# Designing a minibinder against a Thermotogota cupin domain

The target is a cupin type-2 domain-containing protein from Thermotogota.

Target sequence: MKKVNMKELPVIFQKEGIKAKRIYDREAAQANIITIEPGYTLPLHTVPVDIFMFVLEGKGRFTIGDECFELTKHELIEGPKDVPHGIENTGNDPLKVLVVKTPRG

Starting binder sequence: MDRLFRQLRRVRTDQDLFRLWQAVDRTIERRARGRARERFGRQLLAIMAAFGMGAELEDTKADLRRFMRELRRYLRRYGPPPR

Computed backbone of the complex, before any changes:
């Protein structure tokens, strides 16, 4: 199958106003969509790989280490491995974020 | 909790992990109270957030196992009897 509609993909985690779907998962790259409803926050966490995050819809406050950044549609921010990061939906619409795992050997 | 640890050993896919996560979350909501319930809830959410952001399945299983051992210790000491 060449085309994938994320609506047809299963959730890999969901709690209250936060859900995640894995939309691409190959040896070379992994991509996920995180959806956060207004007023909810994906809590601080670390991942042992570098990622980047790209806002597809909505707006949010992105915490990377000790710094905060406001991002909106079509903006990108990197998440360095082992640095805490979190995402708060600061808008009135769902915040949709493309997250790409960028492991380079 | 013994059933949940058996389930963890059988996790092979993202969907297996999601089903386990839901069962662990229900256990927290049902059997933990007060500040402990909030803390366990946040800790579990942080583990799954890392998974959704790119953590490997096997690393996430290891994190969940450690988390579940802490939850079990809490429930043996402070939780209501199992139903």

All structures and binding effects described here are predicted by computation, not measured in a laboratory.

1. The first variant changes the binder at D14N, Q15K, F18L and M48W. D14 forms a salt bridge with target R22, Q15 hydrogen-bonds to the backbone of target V11, F18 lies against target V11, I12 and F13, and M48 also meets F13. The modelled interaction gets much weaker, so the starting design remains the baseline. No reliable binding arrangement emerges. Disturbing so much along one target strand may be the cause, but no single change can be blamed.

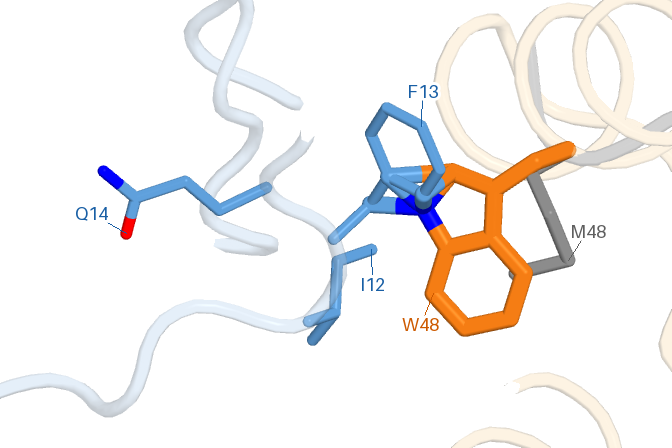
M48W is shown near target I12, F13 and Q14, with the old side chain gray, the new one orange and target residues blue. Only one of the repeated predictions is pictured each time, with dashes for its possible hydrogen bonds; only those that persist from model to model count as bonds in the text.

2. Next come E29W, L45M, F51L and E56D. The two glutamates pair with target K15 and K101 respectively, L45 touches target F13, K15 and P43, and F51 rests on target I12 and R22. The result is a predicted loss. W29 finds no lasting partner, D56 scarcely reaches K101, and M45 trades K15 for target I18. L51 keeps the backbone hydrogen bond to R22 but no longer packs against it. The forfeited salt bridges are a plausible cost.

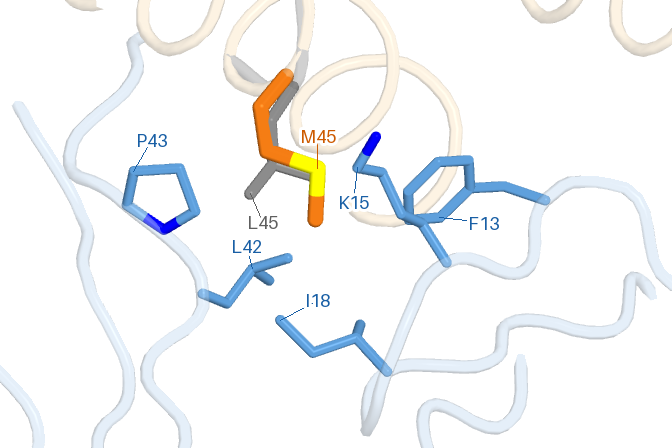
L45M is shown with target F13, K15, I18, L42 and P43.

3. This variant pairs M53F with T60V. Binder M53 occupies a largely hydrophobic pocket lined by target I34, L42, H45, I51, M53 and V99, while T60 has no consistent target contact. The variant is predicted to bind more weakly and is set aside. The new ring additionally reaches target H85 and I87, but binder L45 loses target F13. These contacts do not clearly explain the result.

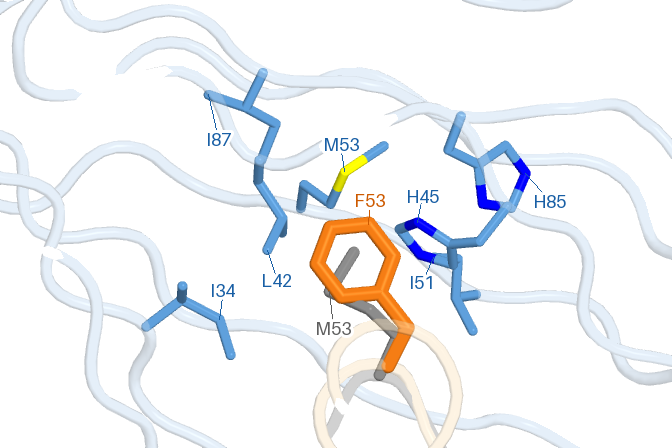
M53F is shown among target I34, L42, H45, I51, H85 and neighboring residues.

4. E29I, A49M and G54Q alter the salt bridge to target K15, a small side chain against target L42 and H45, and a loop glycine whose backbone hydrogen-bonds to target K101. The combination is computed to be strongly unfavorable, and the model cannot place the binder with confidence. Methionine may crowd position 49, or the loop may need the backbone freedom of glycine.

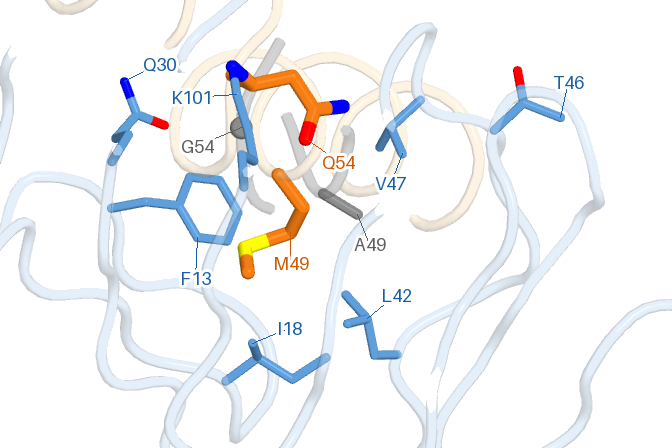
G54Q and A49M are shown with target residues including F13, L42, V47 and K101.

5. M53F returns to the pocket, now with W21F and R77K. W21 lies against target Q14 and K15, and R77 is not a contact residue. The modelled interaction gets stronger, and all three changes enter the baseline. F53 again reaches target H85 and I87, F21 turns to target F13, and binder M48 picks up target K15, although D14 and L45 each give up some packing. Since M53F also appears in variant 3, its value seems to depend on the accompanying changes, perhaps here the aromatic contact between F21 and F13.

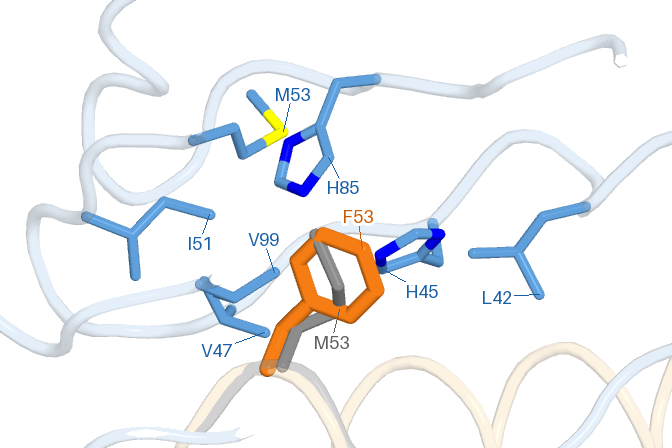
M53F is shown with target L42, H45, V47, I51, M53, H85 and V99.

6. A46L and A49I enlarge two alanines, and F53M restores methionine in the pocket. A46 only grazes target P43, L44 and H45, while A49 sits against target L42 and H45. Predicted binding is essentially unchanged, and the baseline stands. L46 meets P43 and I49 adds target F13 and P43, but binder M53 lets go of much of the pocket. Better packing at the rim may offset poorer packing inside.

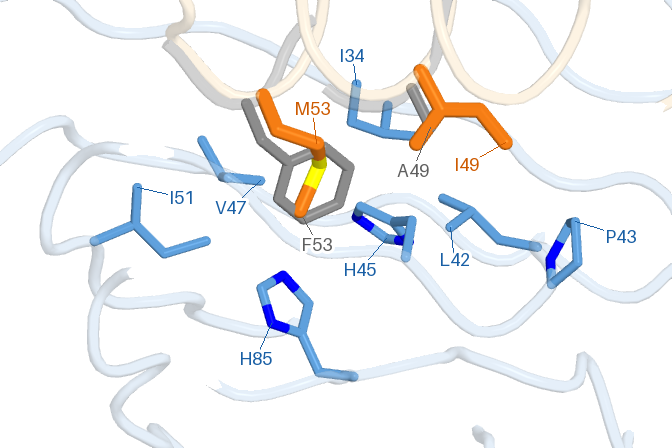
F53M and A49I are shown with target residues including I34, L42, P43 and H45.

7. L20V changes a residue with no regular target contact, and A46V changes the alanine beside target P43, L44 and H45. This brings a predicted gain, and both changes are carried forward. V46 settles against P43 and H45, while V20 stays out of contact. A compact branched side chain plausibly fills a gap along this target loop, though an indirect contribution from V20 cannot be excluded.

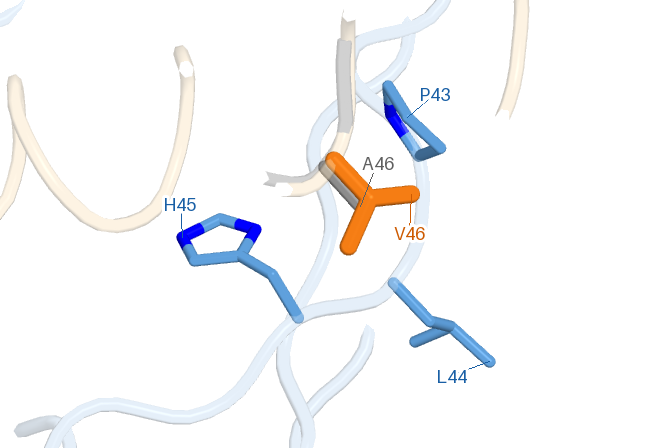
A46V is shown beside target P43, L44 and H45.

8. F18Y, A49L, F51M and F53L all affect packing residues. F18 covers target V11 through F13, A49 meets target L42 and H45, F51 meets target I12 and R22, and F53 fills the pocket. The variant is predicted to bind far more weakly, with no dependable bound structure. The side chains remain largely hydrophobic, which suggests that shape matters as well.

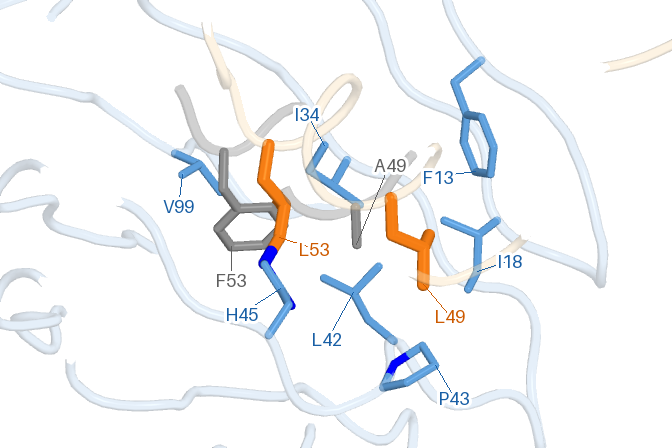
F53L and A49L are shown with target residues including F13, I34, L42 and H45.

9. Here the changes are D14P, D25K, F53L and A55E. Binder D14 and D25 form salt bridges with target R22 and K15 respectively, F53 is in the pocket, and A55 brushes target V47. A large predicted loss follows, and the binder's placement becomes uncertain. Likely liabilities include proline in a helix, a lysine facing another lysine and a less completely filled pocket.

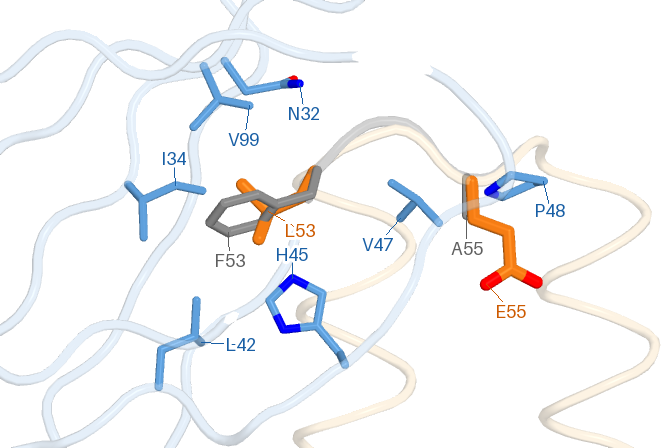
F53L and A55E are overlaid on the earlier design's pose, with target residues including I34, L42, H45 and V47.

10. D25V, F51M and A55M replace the binder aspartate paired with target K15, the ring against target I12 and R22, and the alanine near target V47. The modelled interaction weakens sharply, leaving no trustworthy complex to inspect. Valine cannot form the salt bridge, and flexible methionine may be a poor substitute for a flat ring.

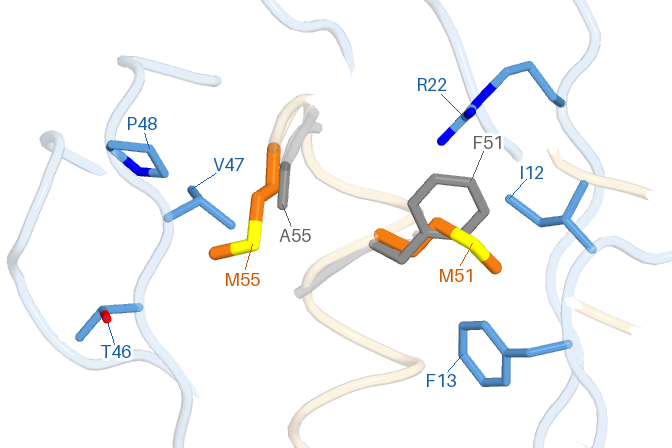
F51M and A55M are overlaid on the earlier design's pose, with target I12, F13, R22, T46, V47 and P48.

11. G52A accompanies F53M, altering a glycine whose backbone hydrogen-bonds to target N32 and the pocket residue next to it. The pair is computed to be unfavorable. A52 keeps the hydrogen bond and touches target F13, which regains binder L45 but loses F21. Methionine no longer reaches target I51, H85 or I87. A less filled pocket may be responsible, this time without the added rim packing of variant 6.

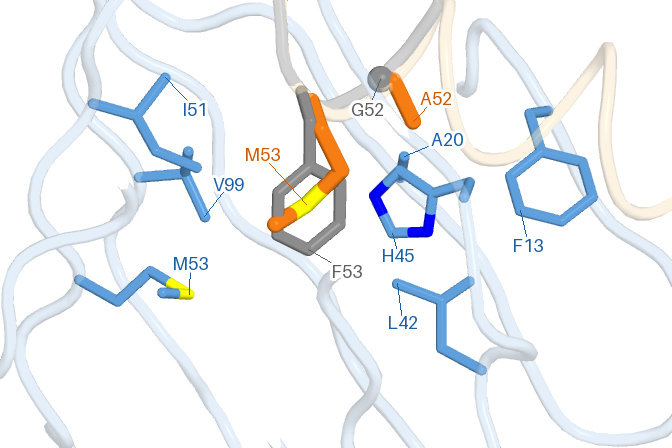
F53M and G52A are shown with target residues including F13, L42, H45 and I51.

12. F53M is now combined with F21V and G41Q. Outside the pocket, F21 contacts target F13 and G41 barely reaches target K15. This variant is predicted to bind more weakly. V21 drops out of the interface, Q41 remains marginal, and methionine again misses target I51, H85 and I87. Binder L45 and M48 both release K15. New contacts from L45 to F13 and from A50 to target H45 apparently do not compensate.

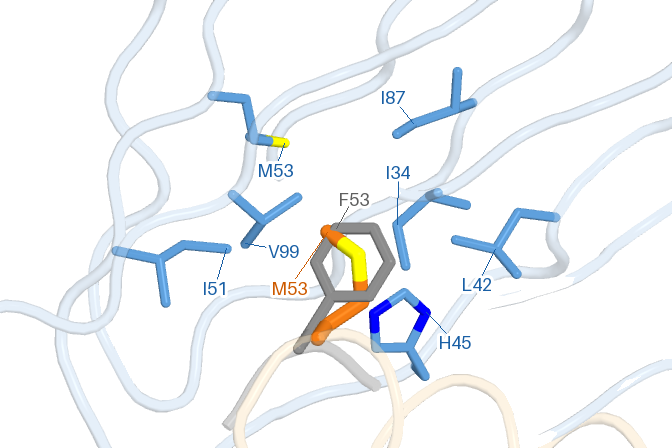
F53M is shown with target I34, L42, H45, I51, M53, I87 and V99.

13. E38R reverses a charge that has no stable target partner, and F53W enlarges the ring in the pocket. The predicted loss is large. Yet W53 keeps the pocket contacts and adds a hydrogen bond to target H85, binder L45 gains target E16, and R38 stays out of contact. The contacts do not account for this outcome. Tryptophan may strain the fit, or the charge reversal may disturb the binder itself.

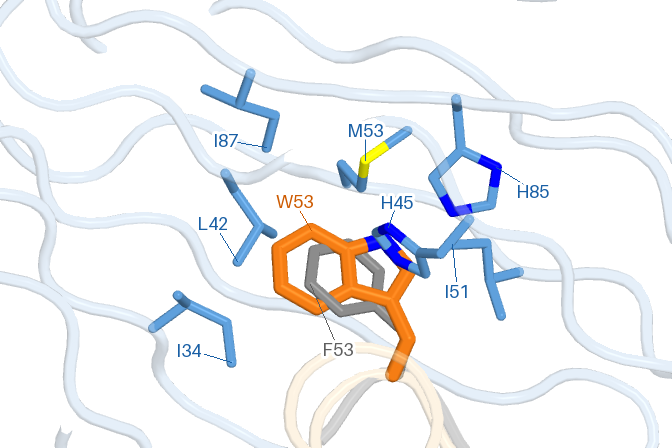
F53W is shown among target I34, L42, H45, I51, M53, H85 and I87.

14. This variant introduces A50S, A55K, T60V and P80L. A50 skims target H45, T46 and V47, A55 skims V47, and the other two have no lasting target contact. It is predicted to bind more tightly and becomes the baseline with all four changes. K55 now lies against target P48, S50 remains marginal, and binder G54 loses its hydrogen bond to target K101. Packing of the lysine's hydrocarbon stem on the proline ring may help, but its contribution is not isolated.

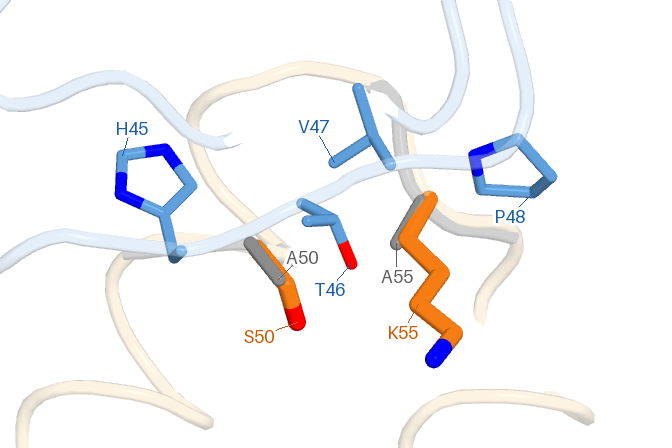
A50S and A55K are shown with target H45, T46, V47 and P48.

15. F18Y, D25A and M48R change the ring over target V11 through F13, the salt bridge to target K15, and the methionine against F13 and K15. The modelled interaction becomes far weaker, and no convincing arrangement is found. Removing a negative charge near K15 while adding a positive one probably hurts, and the tyrosine hydroxyl may suit its nonpolar surroundings poorly.

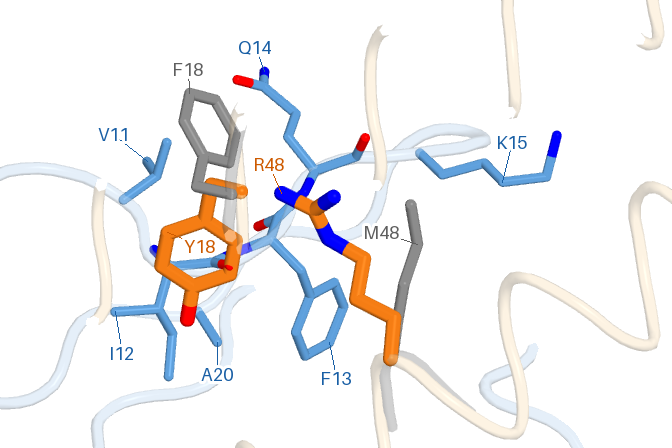
F18Y and M48R are overlaid on the earlier design's pose, with target V11 through K15 and A20.

16. D14F and E56Y put aromatic rings in place of acids. D14 touches target I12 and pairs with target R22, despite lying near the like-charged target D25, and E56 pairs with target K101. The changes are computed to be highly unfavorable, and the binding geometry is no longer well defined. Losing both salt bridges likely outweighs any relief of repulsion.

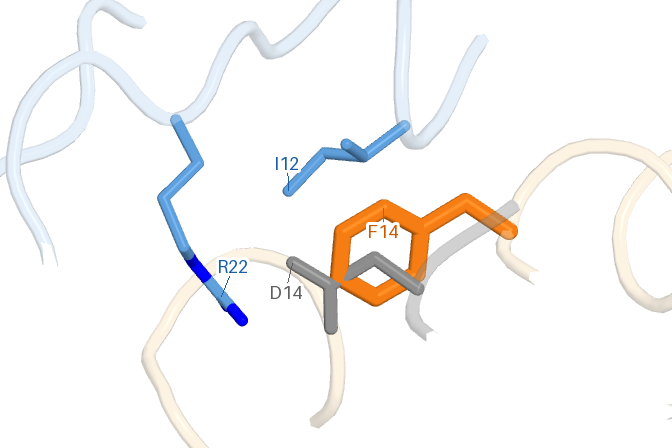
D14F is shown with target I12 and R22.

17. Q15M and F53K replace the pocket phenylalanine and a glutamine that touches target P10 and hydrogen-bonds to the backbone of target V11. Predicted binding falls steeply, without a reliable model of the complex. A lysine charge would be costly to bury in this pocket, and a methionine side chain cannot hydrogen-bond as glutamine does.

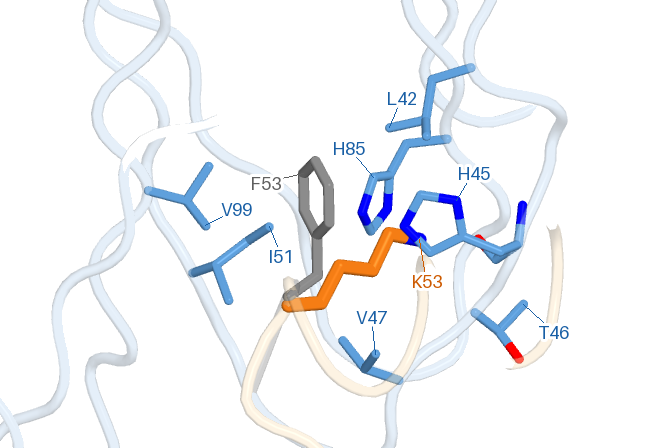
F53K is overlaid on the earlier design's pose, with target residues including L42, H45, I51, H85 and V99.

The best design overall is variant 14, which has a confidently modelled interface and is predicted to bind far more tightly than the start. It carries L20V, W21F, A46V, A50S, M53F, A55K, T60V, R77K and P80L.

Final binder sequence: MDRLFRQLRRVRTDQDLFRVFQAVDRTIERRARGRARERFGRQLLVIMASFGFGKELEDVKADLRRFMRELRRYLRKYGLPPR

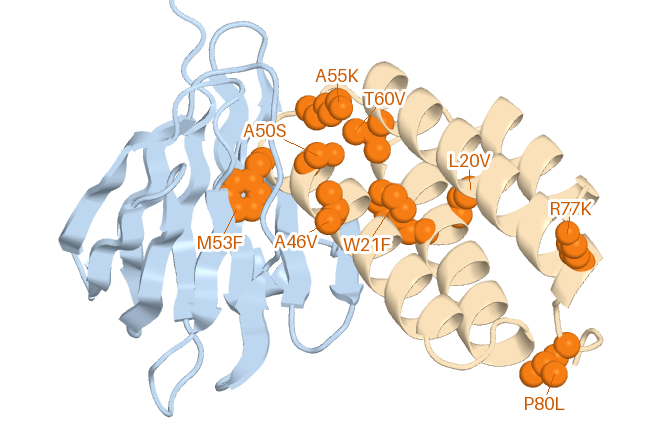
The final complex is shown with the target pale blue, the binder pale orange and the side chains that differ from the start as orange spheres.

For this target, the predictions favor hydrophobic packing in two neighboring regions. In the pocket around target I34, L42, H45 and V99, they lean toward phenylalanine at binder position 53, with methionine workable in some contexts. Along target V11 through F13, they favor phenylalanines at binder positions 18, 21 and 51, supported by M48. At the rim, binder L45, V46 and A49 fit against the target stretch from L42 to H45, and K55 reaches target P48.

The predictions also favor keeping binder acids D14, D25 and E56 opposite target R22, K15 and K101, along with the hydrogen bonds from binder Q15, F51 and G52 to target V11, R22 and N32. They argue against removing those acids, placing positive charge near target K15, or putting leucine, tryptophan or lysine in the pocket. Every variant combines several changes, so these preferences are inferences rather than isolated effects.